Researcher: How does a small protein grip the exposed edge of a beta strand, with acidic side chains along it and a partly greasy helix alongside? That is the problem posed by this site on a bacterial 8-oxo-dGTP diphosphatase.

The target sequence is: MKQIEVVAAIIRKDDKVFATQRGYGEWKDWWEFPGGKVEPGETPEAALKREIREELSTEISVDTFVCTVDYDYPKFHLTMHCYYCSLLDEALHLNEHEAARWLTLEQLDSVDWLPADLVVVEDIKKGE

The starting minibinder, our first parent sequence, is: EVERLLEEIFRRLESDPDLRPLVDEETLRAIVRLIRRRLRGRPGRRIFRIPVKGGYYLHIVVRLNAGGEWSLEDVYRVPRRRRAQ

A model of the two together, with the target as the first chain:
């Protein structure tokens, strides 16, 4: 089974987290924490900063490791490393995503999360 | 180490009336396979998600402490929804 390693930024501000809606591809219209694949030779932190620059045109600090999610999709295994992050530049631009929202804990169920991201969402809700 | 964690997971599954009906032999084999192949990495929390019958996912939360010991933190079910909720 093919293996894909990704990183996800749980960007926090004022007790809210930043969620983005995919604008294209198989999972178009589904919601995720922004991020992407780790490239060969790249640390997870470097990958996360690179992906956020590409997707949102901003800078983040990578603050705290939250968890690693292991999930089997039909065609591949996903390993997703999730980090709490903070914005260093508050100017955000959606370069690839069709929408974004800042969600409180109570609002996490207001969007349709991708299966792997939902694992993290449920973990956040359970741990409070 | 792995064997102890698997025993604890199975004990938790058998003792929980909300989880026990959701688990069959195929699920148990999937848990063993996933844990043996993927129980690696850095200290901290690791979450395994396994589809199970009855319209649920099973989430298995484990923690690797700095000393290299794995422990079971939680096992719970989550409804499978068409829109991933």
């Amino acid at each position: 089974m093919k293996q894909i390693e990704v990183v996800a930024a749980i960007i926090r501000k004022d007790d809210k987290v930043f969620a983005t809606q995919r604008g294209y591809g198989e999972w178009k219209d589904w919601w995720e924490f922004p991020g992407g694949k780790v490239e060969p030779g790249e640390t997870p932190e470097a990958a996360l900063k690179r992906e956020i620059r590409e997707e949102l045109s901003t800078e983040i600090s990578v603050d705290t490791f939250v968890c690693t999610v292991d999930y089997d999709y039909p065609k591949f295994h996903l390993t997703m490393h999730c980090y709490y992050c903070s914005l260093l530049d508050e100017a955000l631009h959606l370069n690839e995503h069709e929408a974004a929202r800042w969600l409180t804990l109570e609002q996490l169920d207001s969007v349709d999360w991708l299966p792997a991201d939902l694992v993290v969402v449920e973990d956040i809700k359970k741990g409070e | 180490e792995v064997e102890r964690l698997l025993e604890e997971i199975f004990r938790r599954l058998e003792s929980d009336p909300d989880l026990r009906p959701l688990v069959d032999e195929e699920t148990l084999r999937a848990i063993v396979r996933l844990i043996r192949r993927r129980l690696r990495g850095r200290p901290g929390r690791r979450i395994f998600r396994i589809p199970v019958k009855g319209g649920y996912y099973l989430h298995i939360v484990v923690r690797l402490n700095a000393g290299g010991e794995w422990s079971l933190e939680d096992v719970y079910r989550v409804p499978r929804r068409r829109r991933a909720q």

Modeller: Every structure and binding effect here is computed, not measured. The binder's first strand pairs with the backbone of target Thr68 and Asp70, while its other strands face the target helix carrying Val119 and Lys126.

Researcher: Binder Asp74 forms a salt bridge with target Lys126. How does D74L fare against the parent sequence?

Modeller: It is predicted to fare worse, with no reliable placement on the target. Leucine cannot pair with lysine's charge, which may contribute. The edit is dropped.

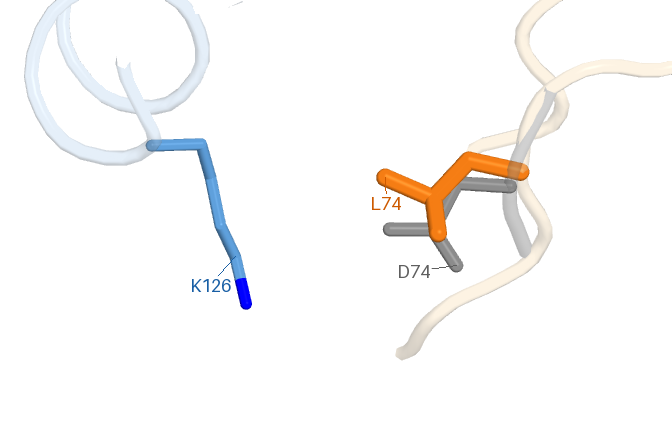
D74L beside target Lys126, with the old side chain gray, the new one orange and target residues blue. Here and below, any dashes link polar atoms that lie close in one sampled model; only those that persist from model to model count as bonds in the text.

Researcher: Binder Arg46 rests against target Thr68 and pairs with Asp70. What does R46I do to binding strength?

Modeller: Predicted strength is about the same, so the parent sequence stays. Isoleucine only grazes those residues, while binder Arg38 gains contact with target Asp70. The salt bridge seems dispensable.

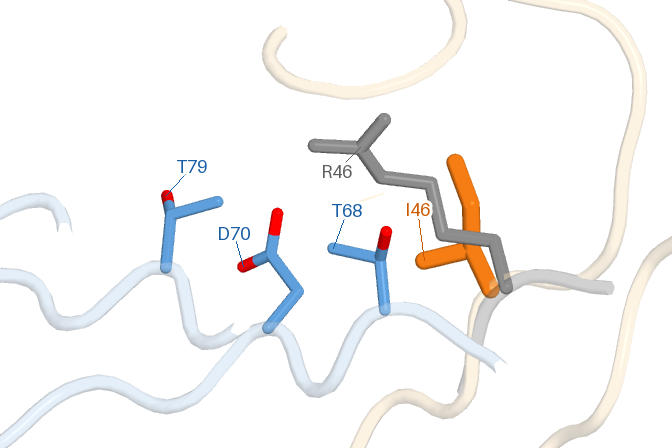
R46I with target Thr68, Asp70 and Thr79.

Researcher: Take R38V, R45L, F48N and Q85H together. Binder Arg38 hydrogen-bonds to target Gln3 and His77, Arg45 to the Thr68 backbone while pairing with Asp123, and Phe48 leans on Asp70. Gln85 has no steady partner. Upgrade or downgrade?

Modeller: A predicted downgrade, and none is kept. The binding arrangement becomes uncertain. Lost polar contacts could be responsible, but no single edit can be blamed.

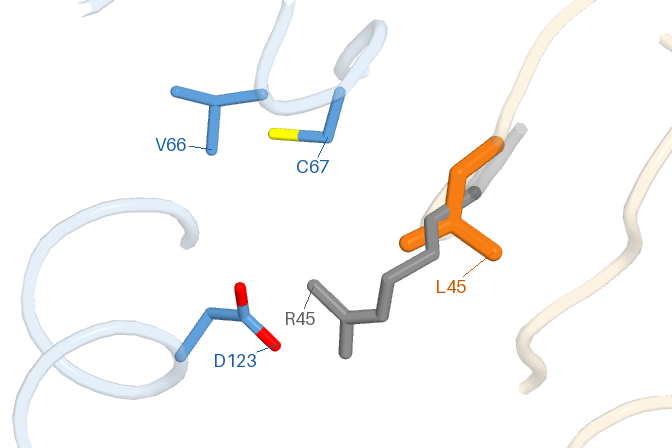
R45L with target Val66, Cys67 and Asp123.

Researcher: Binder Ile47 sits against target Cys67, Val119 and Asp123, and its backbone bonds to Thr68 and Asp70. Does I47H bind more tightly?

Modeller: No, less tightly in the prediction, so isoleucine stays. No dependable complex emerges. A polar ring probably suits this largely greasy spot less well than a branched hydrocarbon that favors strands.

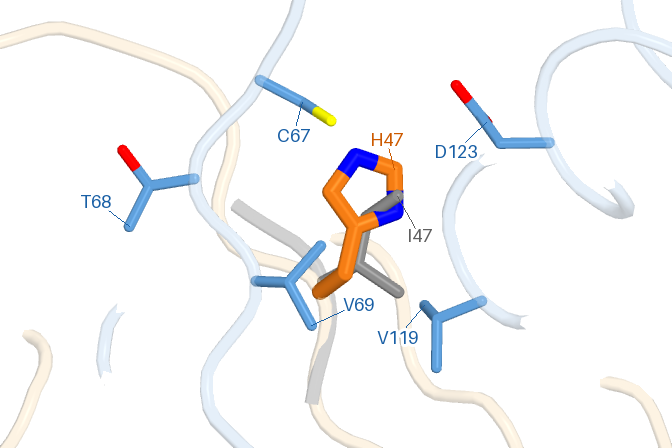
I47H laid onto the parent sequence's pose, with target Cys67, Val69, Val119 and Asp123.

Researcher: Now R42T, F48K, R82I and A84V. Binder Arg42 lies against target Phe65 and hydrogen-bonds to Tyr83, Phe48 touches Asp70, and Arg82 and Ala84 just brush Trp30. Is this design likely to gain or lose affinity?

Modeller: It is expected to lose affinity and is discarded. Its position on the target is unresolved. Threonine may be too short to replace Arg42, though the edits cannot be separated.

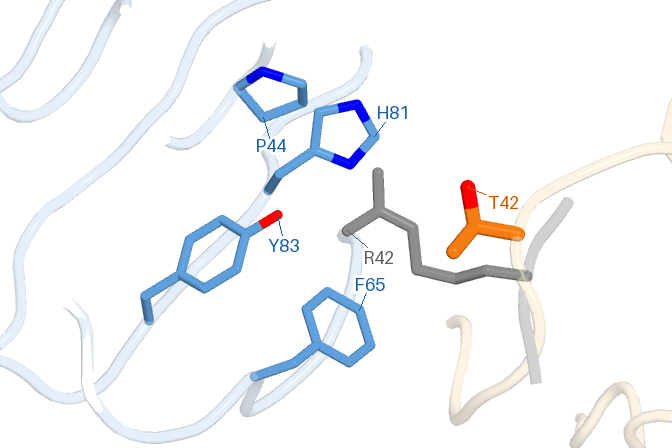
R42T with target Pro44, Phe65, His81 and Tyr83.

Researcher: R45Y alone replaces the binder arginine that bonds to the target's Thr68 backbone and pairs with Asp123. Keep or toss?

Modeller: Toss; predicted binding worsens, and the docking is uncertain. Tyrosine, like the leucine tried earlier, lacks a positive charge, so the pairing with target Asp123 plausibly matters.

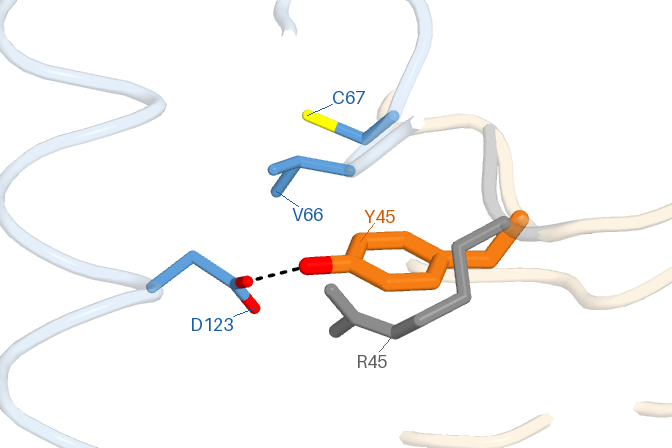
R45Y with target Val66, Cys67 and Asp123.

Researcher: Binder Arg49 bonds to the backbones of target Asp70 and Pro115 and lies against Tyr71, Pro115 and Val119. How does R49A compare?

Modeller: It is predicted to fare far better and becomes the parent sequence. Alanine keeps the backbone bond to target Asp70 and the Tyr71 contact. Binder Tyr57 now reaches target Pro115 and Leu118, and binder Val78 reaches Leu118. Removing a bulky charge apparently lets these hydrophobic surfaces meet. The gain comes despite lost salt bridges from binder Arg83 to target Asp112 and binder Asp74 to target Lys126, so that bridge may not fully explain D74L.

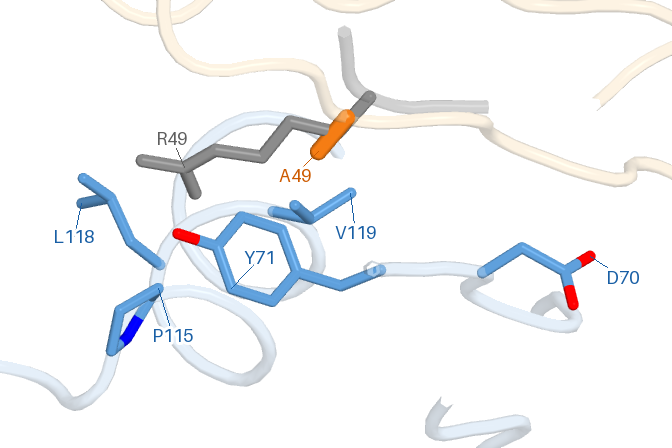
R49A with target Asp70, Tyr71, Pro115, Leu118 and Val119.

Researcher: Binder Arg38 touches and hydrogen-bonds to target Gln3 and His77. What is the impact of R38Y?

Modeller: Computed binding strength increases, and this design becomes the parent sequence. Tyrosine lies against both residues without those hydrogen bonds. A flat, less flexible side chain probably covers this patch better.

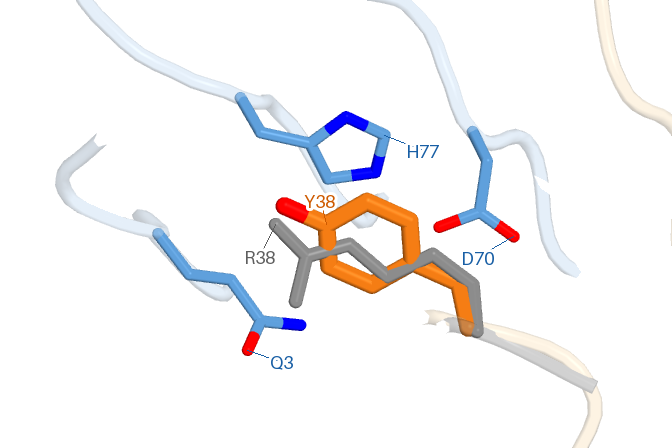
R38Y with target Gln3, Asp70 and His77.

Researcher: Consider R45Y, F48M, Y76V and V78L. Binder Arg45 bonds to the backbones of target Val66 and Thr68 and pairs with Asp123. Phe48 touches target Asp70, Tyr76 touches Lys126, and Val78 touches Leu118 and Glu122. Is that an upgrade?

Modeller: It is a large predicted downgrade, with no trustworthy arrangement, and all are dropped. R45Y was unfavorable alone and probably contributes, but the others' shares are unknown.

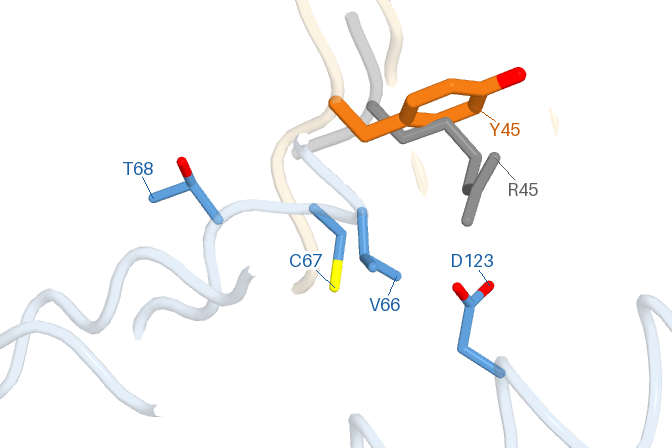
R45Y laid onto the parent sequence's pose, with target Val66, Cys67, Thr68 and Asp123.

Researcher: Binder Ala49 touches target Tyr71 and bonds to the Asp70 backbone. Does A49I tighten binding?

Modeller: No, modelled binding is less tight, so alanine stays. Isoleucine adds contacts with target Val69, Ala116 and Val119, and binder Tyr76 reaches target Glu122. However, binder Ile47 loses target Asp123, and binder His59 loses Glu122. The extra bulk seems to shift its neighbors' fit.

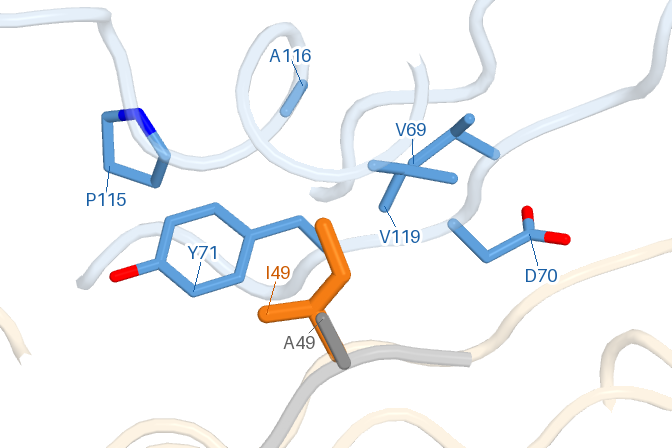
A49I with target Val69, Tyr71, Ala116 and Val119.

Researcher: Binder Tyr76 rests against target Lys126. Would Y76H gain or lose affinity?

Modeller: Likely neither; predicted affinity holds, and the parent sequence is unchanged. Histidine keeps the contact, suggesting that either ring can lie along the lysine.

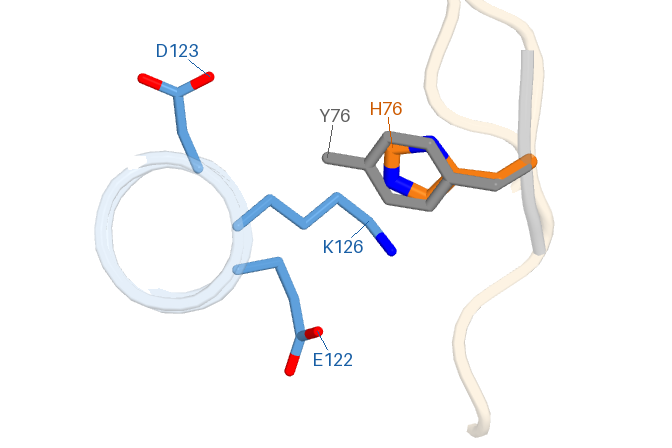
Y76H with target Glu122, Asp123 and Lys126.

Researcher: Next come R45K, R46K, P51N and Y76F. Binder Arg45 bonds to the target's Val66 and Thr68 backbones and pairs with Asp123. Arg46 touches target Thr68 and pairs with Asp70, Pro51 grazes Tyr71, and Tyr76 meets Lys126. Keep or toss?

Modeller: Keep; predicted binding improves, and all enter the parent sequence. Both lysines preserve the salt bridges. Binder Lys45 retains the target Thr68 bond, loses the Val66 bond and lies against Cys67 and Asp123. Binder Asn51 hydrogen-bonds to target Tyr71, Phe76 still meets Lys126, and Tyr38 gains Asp70. Retaining charge while adding a hydrogen bond may help, but no edit can be credited individually.

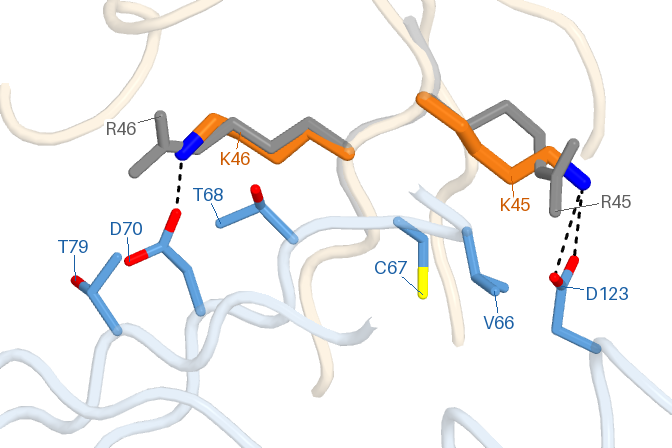
R45K and R46K with target Cys67, Thr68, Asp70 and Asp123.

Researcher: Back at binder Ala49, with its target Tyr71 contact and Asp70 backbone bond, how does A49Y fare?

Modeller: Far worse in the prediction, so alanine remains. Tyrosine reaches target Val69, Pro115, Ala116 and Val119 and hydrogen-bonds to the Ala116 backbone. Yet binder Tyr57 loses target Tyr71 and Pro115, and binder Tyr38 loses Gln3. As with arginine and isoleucine, a larger side chain seems to make its own contacts at the expense of the surrounding fit.

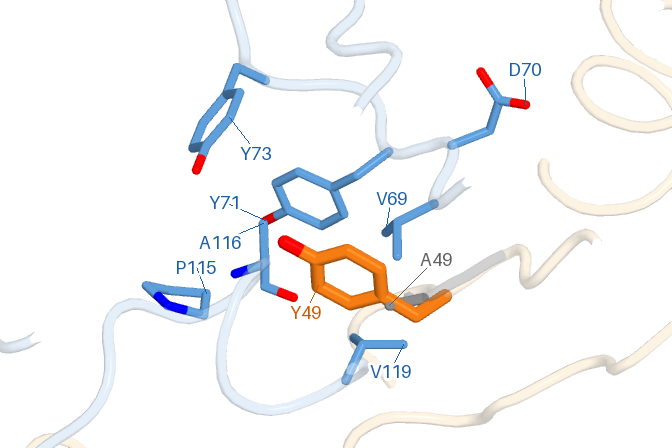
A49Y with target Val69, Tyr71, Pro115, Ala116 and Val119.

Researcher: Binder Arg40 only skims target Gln3. How does R40M affect binding strength?

Modeller: Predicted strength is essentially unaffected, and the edit is not adopted. Methionine finds no steady partner, and binder Arg81 loses a salt bridge to target Asp109. Both interactions appear marginal.

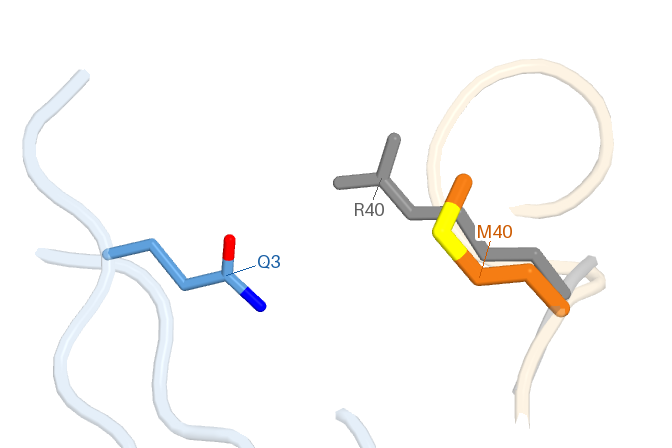
R40M with target Gln3.

Researcher: Binder Arg33 forms a salt bridge with target Asp72. Is R33L an upgrade or a downgrade?

Modeller: Neither; it is a predicted sideways move, so arginine stays. Leucine makes no lasting contact. Perhaps water competes well enough for these charges that pairing them adds little.

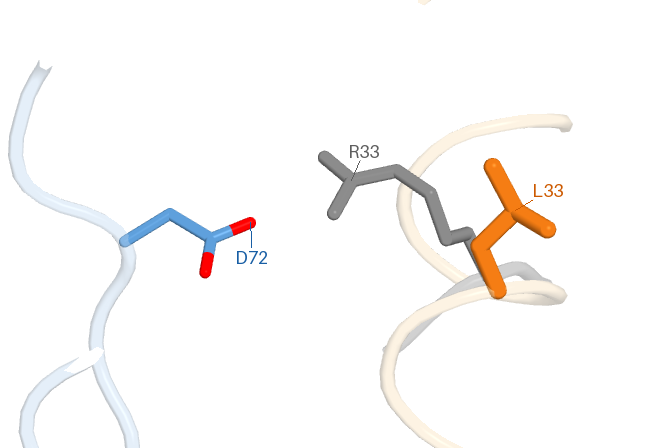
R33L with target Asp72.

Researcher: Binder Tyr38 lies against target Gln3, Asp70 and His77. Does Y38F bind more tightly?

Modeller: No, it is computed to bind about as tightly, and tyrosine is retained. Phenylalanine keeps the same contacts, suggesting that the ring matters more than the hydroxyl.

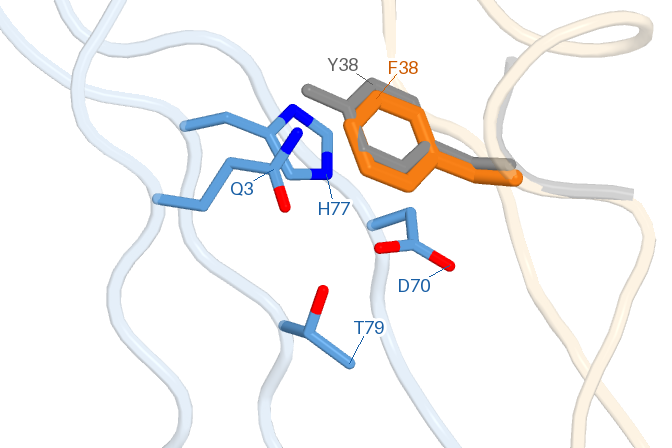
Y38F with target Gln3, Asp70, His77 and Thr79.

Researcher: Binder Arg81 touches and pairs with target Asp109 and hydrogen-bonds to the Val111 backbone. Should R81Y gain or lose affinity?

Modeller: Probably neither; predicted affinity holds, and the parent sequence stands. Tyrosine has no steady target contact, so this loop's interactions seem to contribute little.

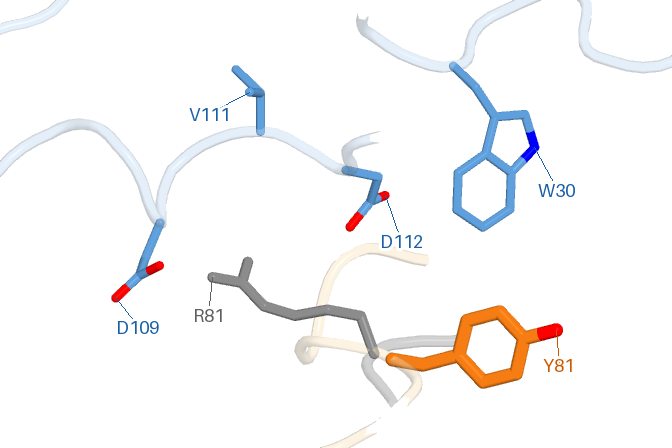
R81Y with target Trp30, Asp109, Val111 and Asp112.

Researcher: Which design comes out best overall?

Modeller: The one carrying R38Y, R45K, R46K, R49A, P51N and Y76F. It is predicted to bind far better than the start, with a confidently modelled interface.

Its sequence is: EVERLLEEIFRRLESDPDLRPLVDEETLRAIVRLIRRYLRGRPGKKIFAINVKGGYYLHIVVRLNAGGEWSLEDVFRVPRRRRAQ

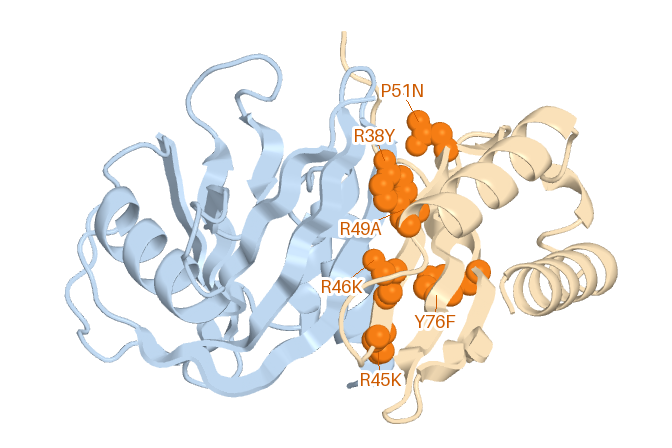
The final complex, with the target pale blue, the binder pale orange and side chains that differ from the start as orange spheres.

Researcher: What does this target want from a binder?

Modeller: The predictions favor a strand paired closely with target Thr68 and Asp70. On that strand, they favor hydrophobic Ile47 against target Cys67 and Val119, a positive charge at binder position 45 for target Asp123, and above all a small residue at 49. Alanine there appears to let binder Tyr57 and Val78 settle against the target helix.

They also favor an aromatic ring at binder position 38, over target Gln3 and His77, and aspartate over leucine at 74, near target Lys126. Binder position 76 accepts different rings, while Asn51 has support only as part of a group. The salt bridges from binder positions 33, 46 and 81 each look optional.

The edits to avoid, by these predictions, are histidine at binder position 47, loss of the charge at 45 or 74, and added bulk at 49, even when that bulk brings new contacts.